Mutational analysis of a minibinder against a bacterial thioredoxin-like fold protein

Target, a thioredoxin-like fold domain-containing protein from candidate-phyla bacteria (possibly a single domain of it): MANVKIQELSITGCDNCAAVRGVLEEEIQPEFPEVELEFIDMLSDEGQQIAGEHGIMSSPGIIVNGELFAVGGMDKNKLIDKIRQLS

Starting minibinder, 94 residues: DNWDAIYERLAKDAAKLAKLFPKPFDRVYLRPEAEGISLDPKKNDPMYKLYLKGKEIANLPPSERKAKFREIAEGMSLGELRMLMFMSLHLANQ

The two are predicted to dock like this:
């Protein structure tokens, strides 16, 4: 059984980042308790490395198991489909 | 005072950051509206604001960019400065 890890690259004050985080914490995590969530400051050294690897120059960046999933926002139902595909 | 050293450090950091972007740069700027969550111009988007400021700097002649950068950079964190420098240099090369 493969673990699913979702990373959100975010910046303080980003409204879309906050909306995505809310969906991840309040809707995704409860439905999929085994999913690992990580929230990364896009302006940190780690965040810059990840952003550079995926060419992310807007916020948020959403990465699922190391693959760029979405930038600037996120479709909940498409994320659920992705999680089920990877589970 | 320390501005010349800070500016040089930011340019060095921006050059390192540019090596981390293996994809064409313009494909990740001004991302289309996210599926299910749209980019509302009235919402705070710090990355887009930095992009606009970087574009303002990049549109200047090279000799004027350092002074303009200093003017725009007031009050920014180190992370914001690194990103602003990165965007200004890469947009100038577009």
């Amino acid at each position: 059984m493969a673990n699913v890890k979702i990373q959100e690259l975010s910046i303080t004050g980003c409204d879309n980042c906050a909306a995505v985080r809310g969906v991840l914490e309040e809707e995704i995590q409860p439905e999929f308790p085994e999913v690992e969530l990580e929230f990364i400051d896009m302006l940190s050294d780690e965040g810059q490395q990840i952003a550079g690897e995926h060419g992310i120059m807007s916020s948020p960046g959403i990465i699922v198991n190391g693959e760029l999933f979405a930038v600037g926002g996120m479709d909940k139902n498409k994320l659920i489909d992705k999680i089920r595909q990877l589970s | 005072d320390n501005w010349d050293a800070i500016y040089e450090r930011l340019a060095k950091d921006a050059a390192k950051l540019a090596k981390l972007f293996p994809k064409p740069f313009d494909r990740v700027y001004l991302r289309p509206e996210a599926e299910g969550i749209s980019l509302d111009p009235k919402k705070n988007d710090p990355m887009y604001k930095l992009y606009l400021k970087g574009k303002e700097i990049a549109n200047l002649p090279p000799s004027e960019r350092k002074a303009k950068f200093r003017e725009i950079a007031e009050g920014m964190s180190l992370g914001e400065l690194r990103m602003l420098m990165f965007m200004s240099l890469h947009l100038a090369n577009q």

The site on the target comprises the I11–N16 segment, a loop and helix running from M42 to G52, and the G55–S59 loop. The starting binder meets it with helices 1, 2 and 4 and the loop preceding helix 2. All structures and binding effects described here come from computational prediction, not from experiment. Each round mutates the parent sequence, meaning the best design up to that point.

Round 1 tests R31Q+E35L, which in simulations is predicted to bind less favorably than the parent sequence. In the binder loop, R31 only grazes target S58, whereas E35 forms a salt bridge with target K78 and a backbone hydrogen bond with the like-charged target D75. Leucine cannot keep the salt bridge, which may contribute, but the variant has no reliable pose to inspect.

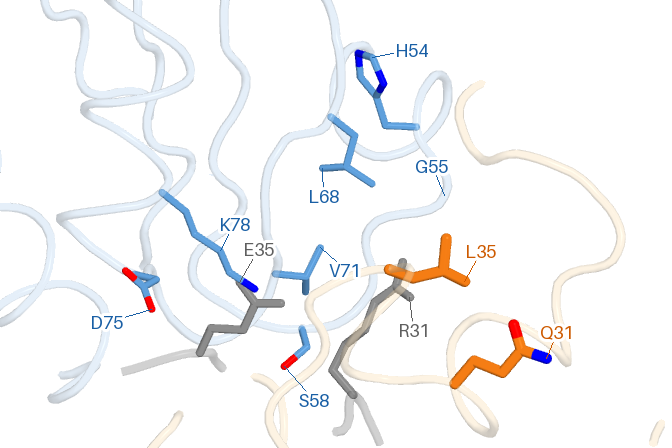
R31Q+E35L near target S58, D75 and K78, with old side chains gray, new ones orange and target residues blue. Only one of the repeated predictions is pictured each time, with dashes for its possible hydrogen bonds; the text counts only contacts that most of the models share.

In round 2, M47V+M83Q probably binds far worse than the parent sequence, according to the model. M47, in binder helix 2, lies against target I11, M42 and M57–S59, and M83, in helix 4, meets target Q48. The variant cannot be placed with confidence. Short, branched valine plausibly underfills a largely hydrophobic patch, although the polar glutamine may also matter.

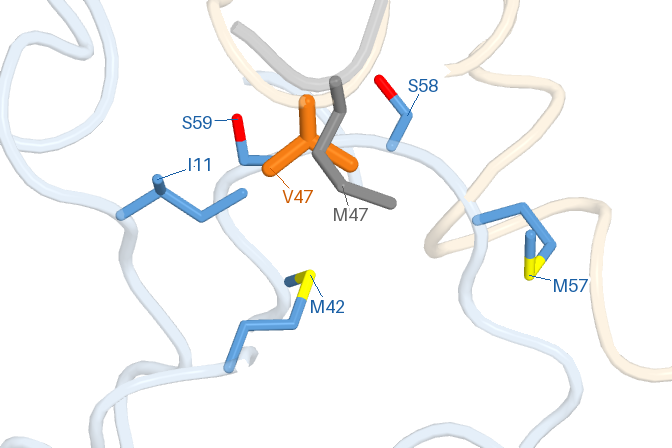
M47V among target I11, M42 and M57–S59.

In round 3, F21I+R82H behaves computationally as a compromised binder, with no dependable pose. F21, in binder helix 1, covers target A51, G52, G55 and M57, while R82, in helix 4, pairs with target D45. Isoleucine lacks the flat ring, and histidine is shorter than arginine and mostly neutral, so either contact could suffer.

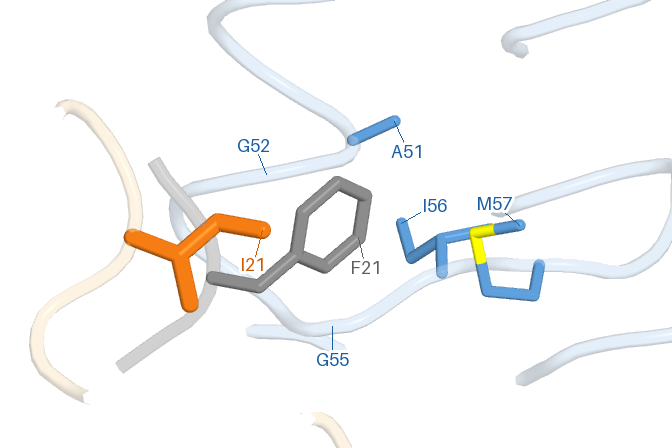
F21I beside target A51, G52, G55 and M57.

For Y29F+I37V, in round 4, we would expect binding on par with the parent sequence, which is retained. Binder Y29 rests on target M57, whereas F29 only brushes that region. In the binder loop, V37 gives up the contacts of I37 with target V20, G73 and M74, suggesting that this patch contributes little.

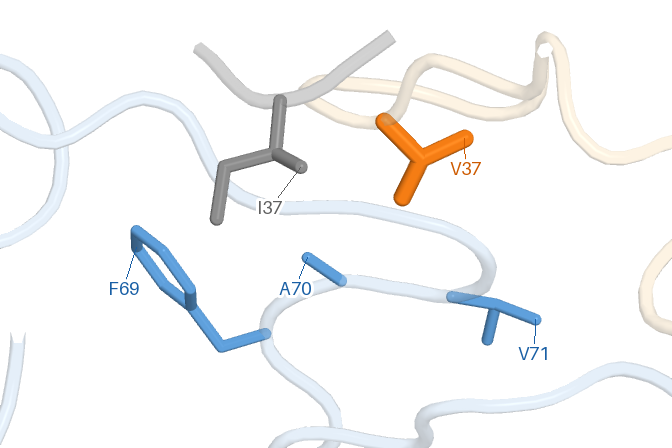
I37V with target F69, A70 and V71.

With L17A+M83S in place in round 5, the modelled binder appears to underperform the parent sequence by a wide margin. Binder L17 and M83 reach target Q48 from helices 1 and 4. Shortening both presumably removes that packing and may loosen the binder itself, though no trustworthy pose is available to confirm this.

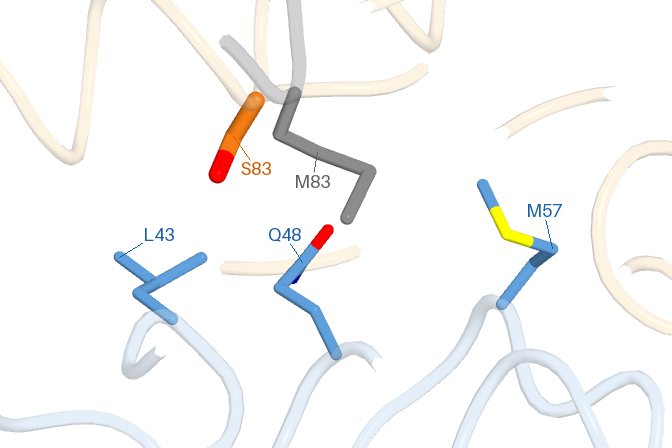
M83S near target L43, Q48 and M57.

In round 6, E35L+N44R is predicted to leave a much weaker binder, of uncertain placement. Binder loop residue N44 hydrogen-bonds to target D15 and the backbone of target G13, a close fit that arginine may be too long to reproduce. The salt bridge from binder E35 to target K78 is again forfeited, so neither mutation can take sole blame.

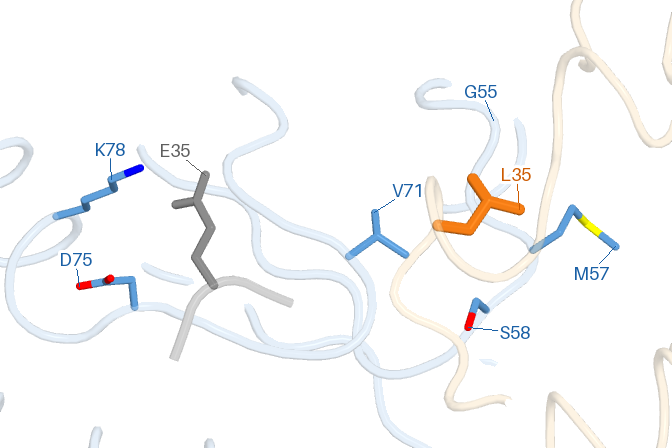
E35L near target V71, D75 and K78.

Round 7 introduces P24A+H90E, which is predicted to bind more favorably than the parent sequence and replaces it. In binder helix 1, A24 touches target G55, where proline made no stable contact, and the restored backbone NH may steady the helix. Binder position 90 has no lasting contact before or after. Binder L20, F21 and K43 lose contact with target G52, G55 and D15, respectively, and the gain cannot be assigned to one mutation.

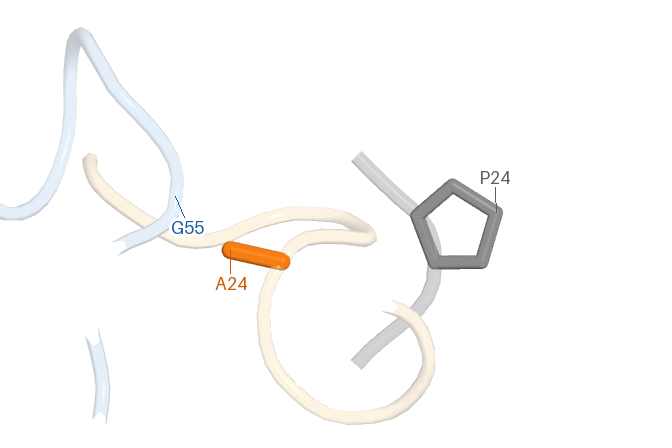
P24A beside target G55.

In round 8, the prediction is that E35Q+E90R binds far worse than the new parent sequence. In this parent neither binder glutamate steadily engages the target, and the variant has no reliable pose, so contacts do not explain the drop. The shift toward positive charge is one possible cause.

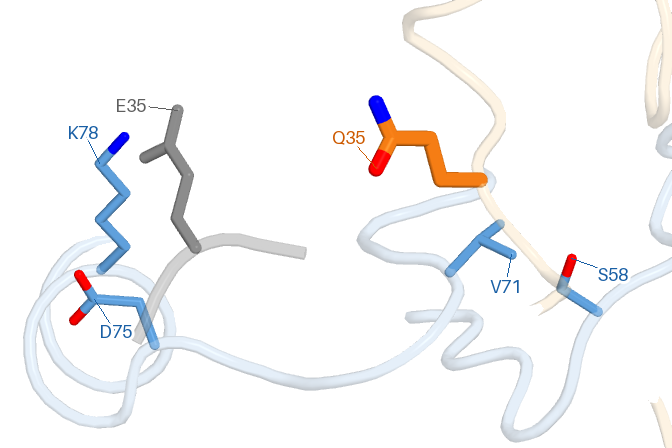
E35Q with target S58, V71, D75 and K78.

In round 9, E33A+L39G behaves in the model as a binder equivalent to the parent sequence and is not adopted. Neither binder loop position holds the target before or after, consistent with their tolerance. Elsewhere, binder Y29 replaces A24 against target G55, and binder V28 leaves target M57.

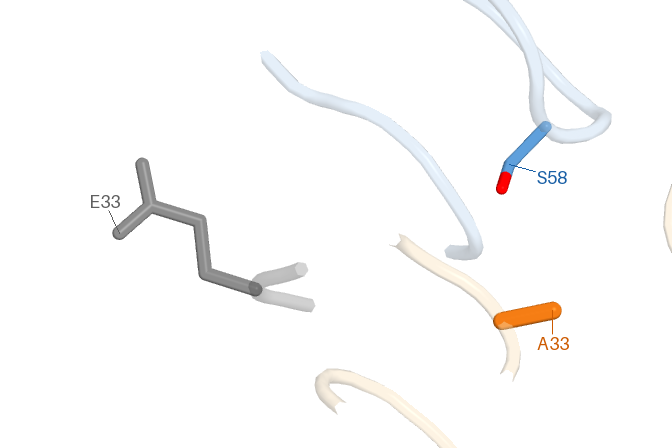
E33A near target S58.

For I37F+M47W, in round 10, we would expect much weaker binding than for the parent sequence. Binder I37 has no persistent contact at this stage, but M47 sits against target I11, M42, M57 and S58. The variant's pose is unresolved, and tryptophan may be too bulky for this patch. Together with round 2, this hints that methionine's size and flexibility suit it, although both rounds carry a second mutation.

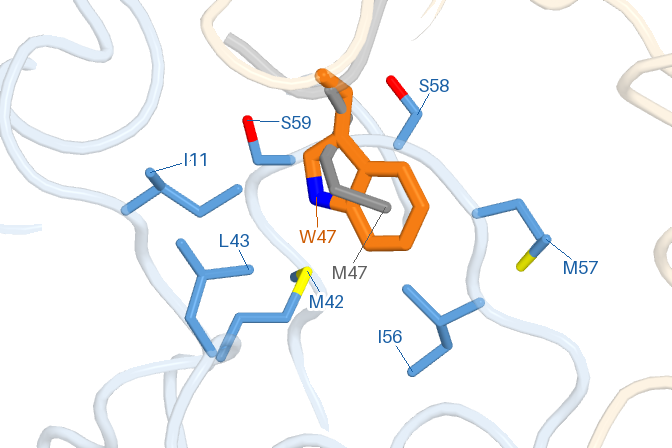
M47W among target I11, M42, M57 and S58.

With L20Q+F86I in round 11, the binder appears in the prediction to underperform the parent sequence. In binder helix 1, L20 lies against target Q49, while the more polar Q20 only skims target G52 and E53. Binder position 86 stays marginal to target M57. The pose shifts, and binder L17, F21 and A24 lose target Q48, A51 and G55, respectively, suggesting that helix 1 is less well seated.

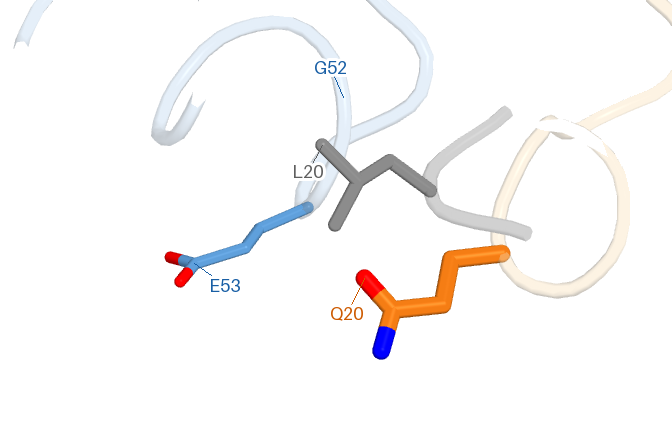
L20Q beside target G52 and E53.

In round 12, A11K+P22D yields a stronger predicted binder and becomes the parent sequence. Both positions lie in binder helix 1 and lack steady target contacts before and after, so the interface offers no direct explanation. Removing a helical proline or adding charged side chains might stabilize the binding conformation.

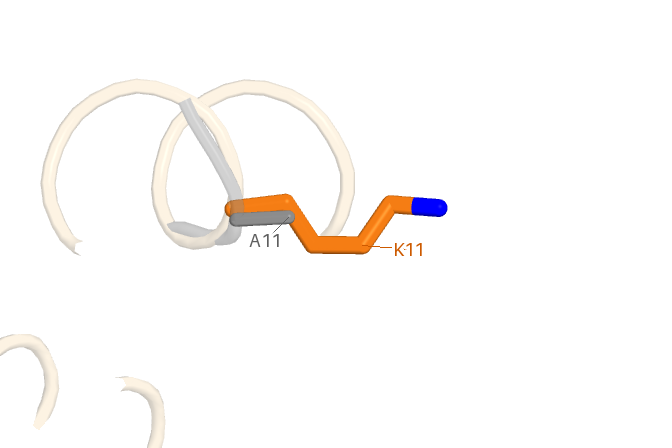
A11K, with no target residue close enough to be drawn.

Round 13 tests A24R+P46D, which in simulations is predicted to bind much less favorably than the parent sequence and finds no convincing pose. Binder A24 sits against target G55, where arginine may not fit. P46, in binder helix 2, contacts target I11 and C14, and aspartate would press a charge against these nonpolar groups.

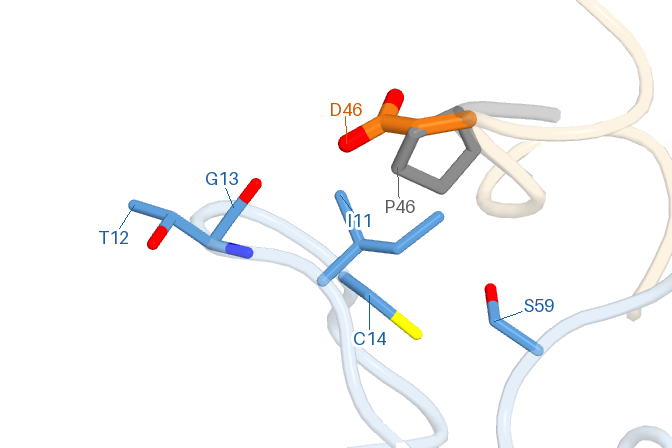
P46D near target I11–C14 and S59.

In round 14, Y29V+D45S is computed to bind far worse than the parent sequence. Binder Y29 lies on target M57 and hydrogen-bonds to its backbone, while binder D45 hydrogen-bonds to target S58 and S59. Valine has no hydroxyl and serine has less reach than aspartate, so the hold on this target loop probably weakens, although the variant's geometry is uncertain.

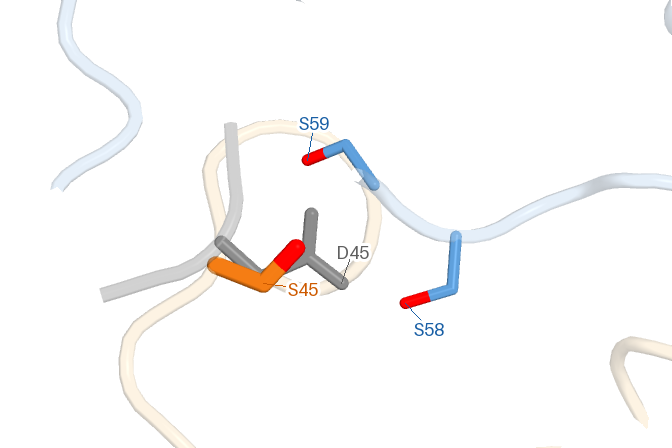
Binder D45S beside target S58 and S59.

In round 15, L20Y+F21I behaves in the model as a severely compromised binder. Binder position 20 trades target Q48 and Q49 for G52, and binder I21 keeps target M57 but loses A51 and G52. As in round 3, a flat ring seems better suited to covering these small residues, though F21I is not tested alone.

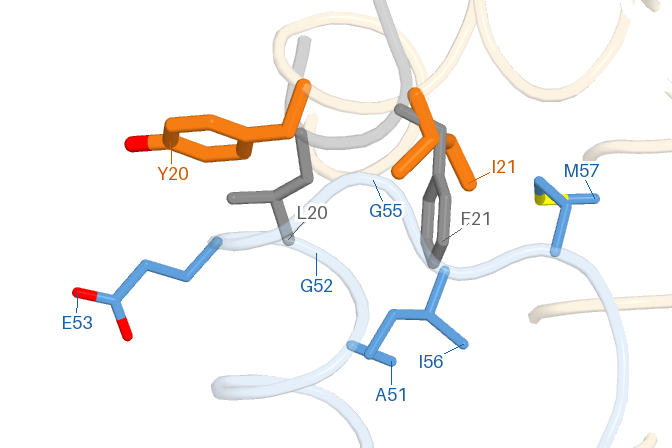
L20Y+F21I with target A51, G52, E53 and M57.

For L20S+F86I, in round 16, expected binding is much weaker than that of the parent sequence. Binder S20 meets target G52 instead of Q48 and Q49, binder L17 also loses target Q48, and position 86 still only grazes target M57. New contacts, including binder F25 with target M57, evidently do not compensate. Round 11 shares F86I, so a cost from altered packing within the binder is also possible.

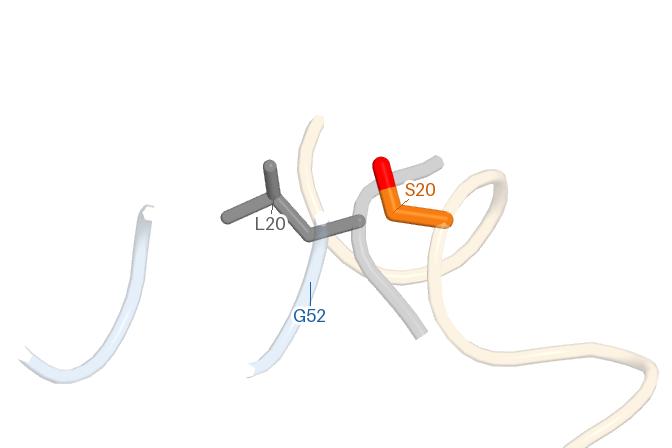
L20S beside target G52.

With K23E+E71K in round 17, the modelled binder appears to outbind the parent sequence, and both mutations are carried forward. These charge reversals, in binder helices 1 and 3, involve no stable target contact before or after. Binder D45 gains packing against target S59, but any link is indirect, perhaps through electrostatics within the binder.

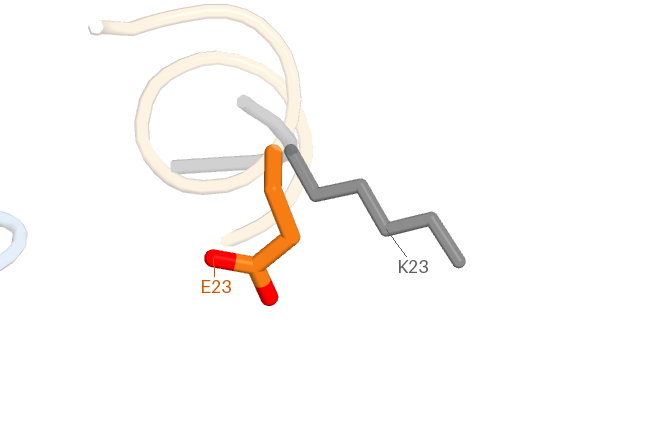
K23E, with no target residue near enough to show.

In round 18, E80D+R82S leaves a much weaker predicted binder with no well-defined pose. In binder helix 4, E80 leans on target L43 and R82 forms the salt bridge with target D45. Aspartate shortens the first side chain and serine removes the charge of the second. Round 3 also replaces R82, consistent with a role for this ion pair without isolating it.

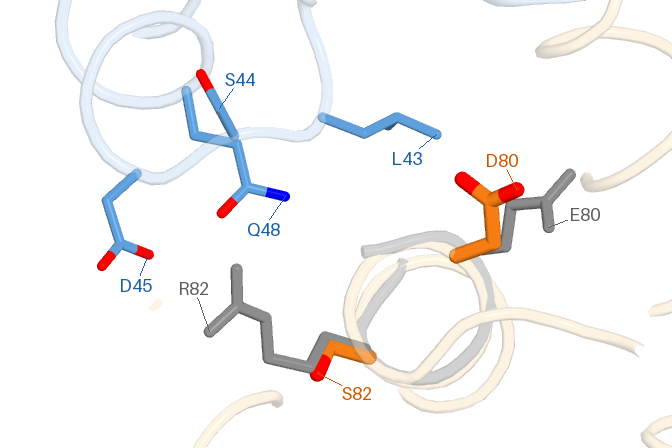
E80D+R82S near target L43, S44, D45 and Q48.

The best design is that of round 17, which carries A11K+P22D+K23E+P24A+E71K+H90E. It is predicted to bind far better than the starting design, with a confidently modelled interface.

Final sequence: DNWDAIYERLKKDAAKLAKLFDEAFDRVYLRPEAEGISLDPKKNDPMYKLYLKGKEIANLPPSERKAKFRKIAEGMSLGELRMLMFMSLELANQ

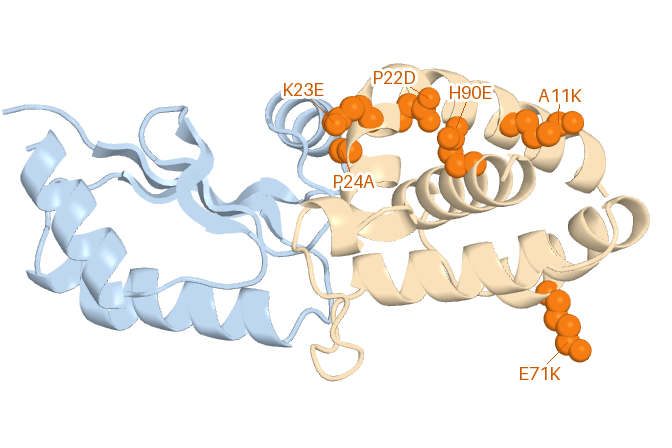
The final complex, with the target pale blue, the binder pale orange and side chains that differ from the start as orange spheres.

The predictions favor a binder that surrounds target M57 with hydrophobic side chains: aromatic F21, F25 and Y29, small A24, V28 and flexible M47. Binder P46 and M47 cover the patch around target I11, leucines 17 and 20 lie along target Q48 and Q49, and binder E80 and M83 meet target L43. The favored polar contacts join binder N44 to target D15, binder D45 to target S59, binder R27 and Y29 to the target backbone at G55 and M57, and binder R82 to target D45. Because mutations come in pairs, individual preferences remain inferences. The predicted gains preserve this core while replacing helix 1 prolines and changing charges outside the contact surface. The predictions argue against shrinking or enlarging the central hydrophobic residues, placing charges at binder positions 24 and 46, and shortening binder D45 or R82.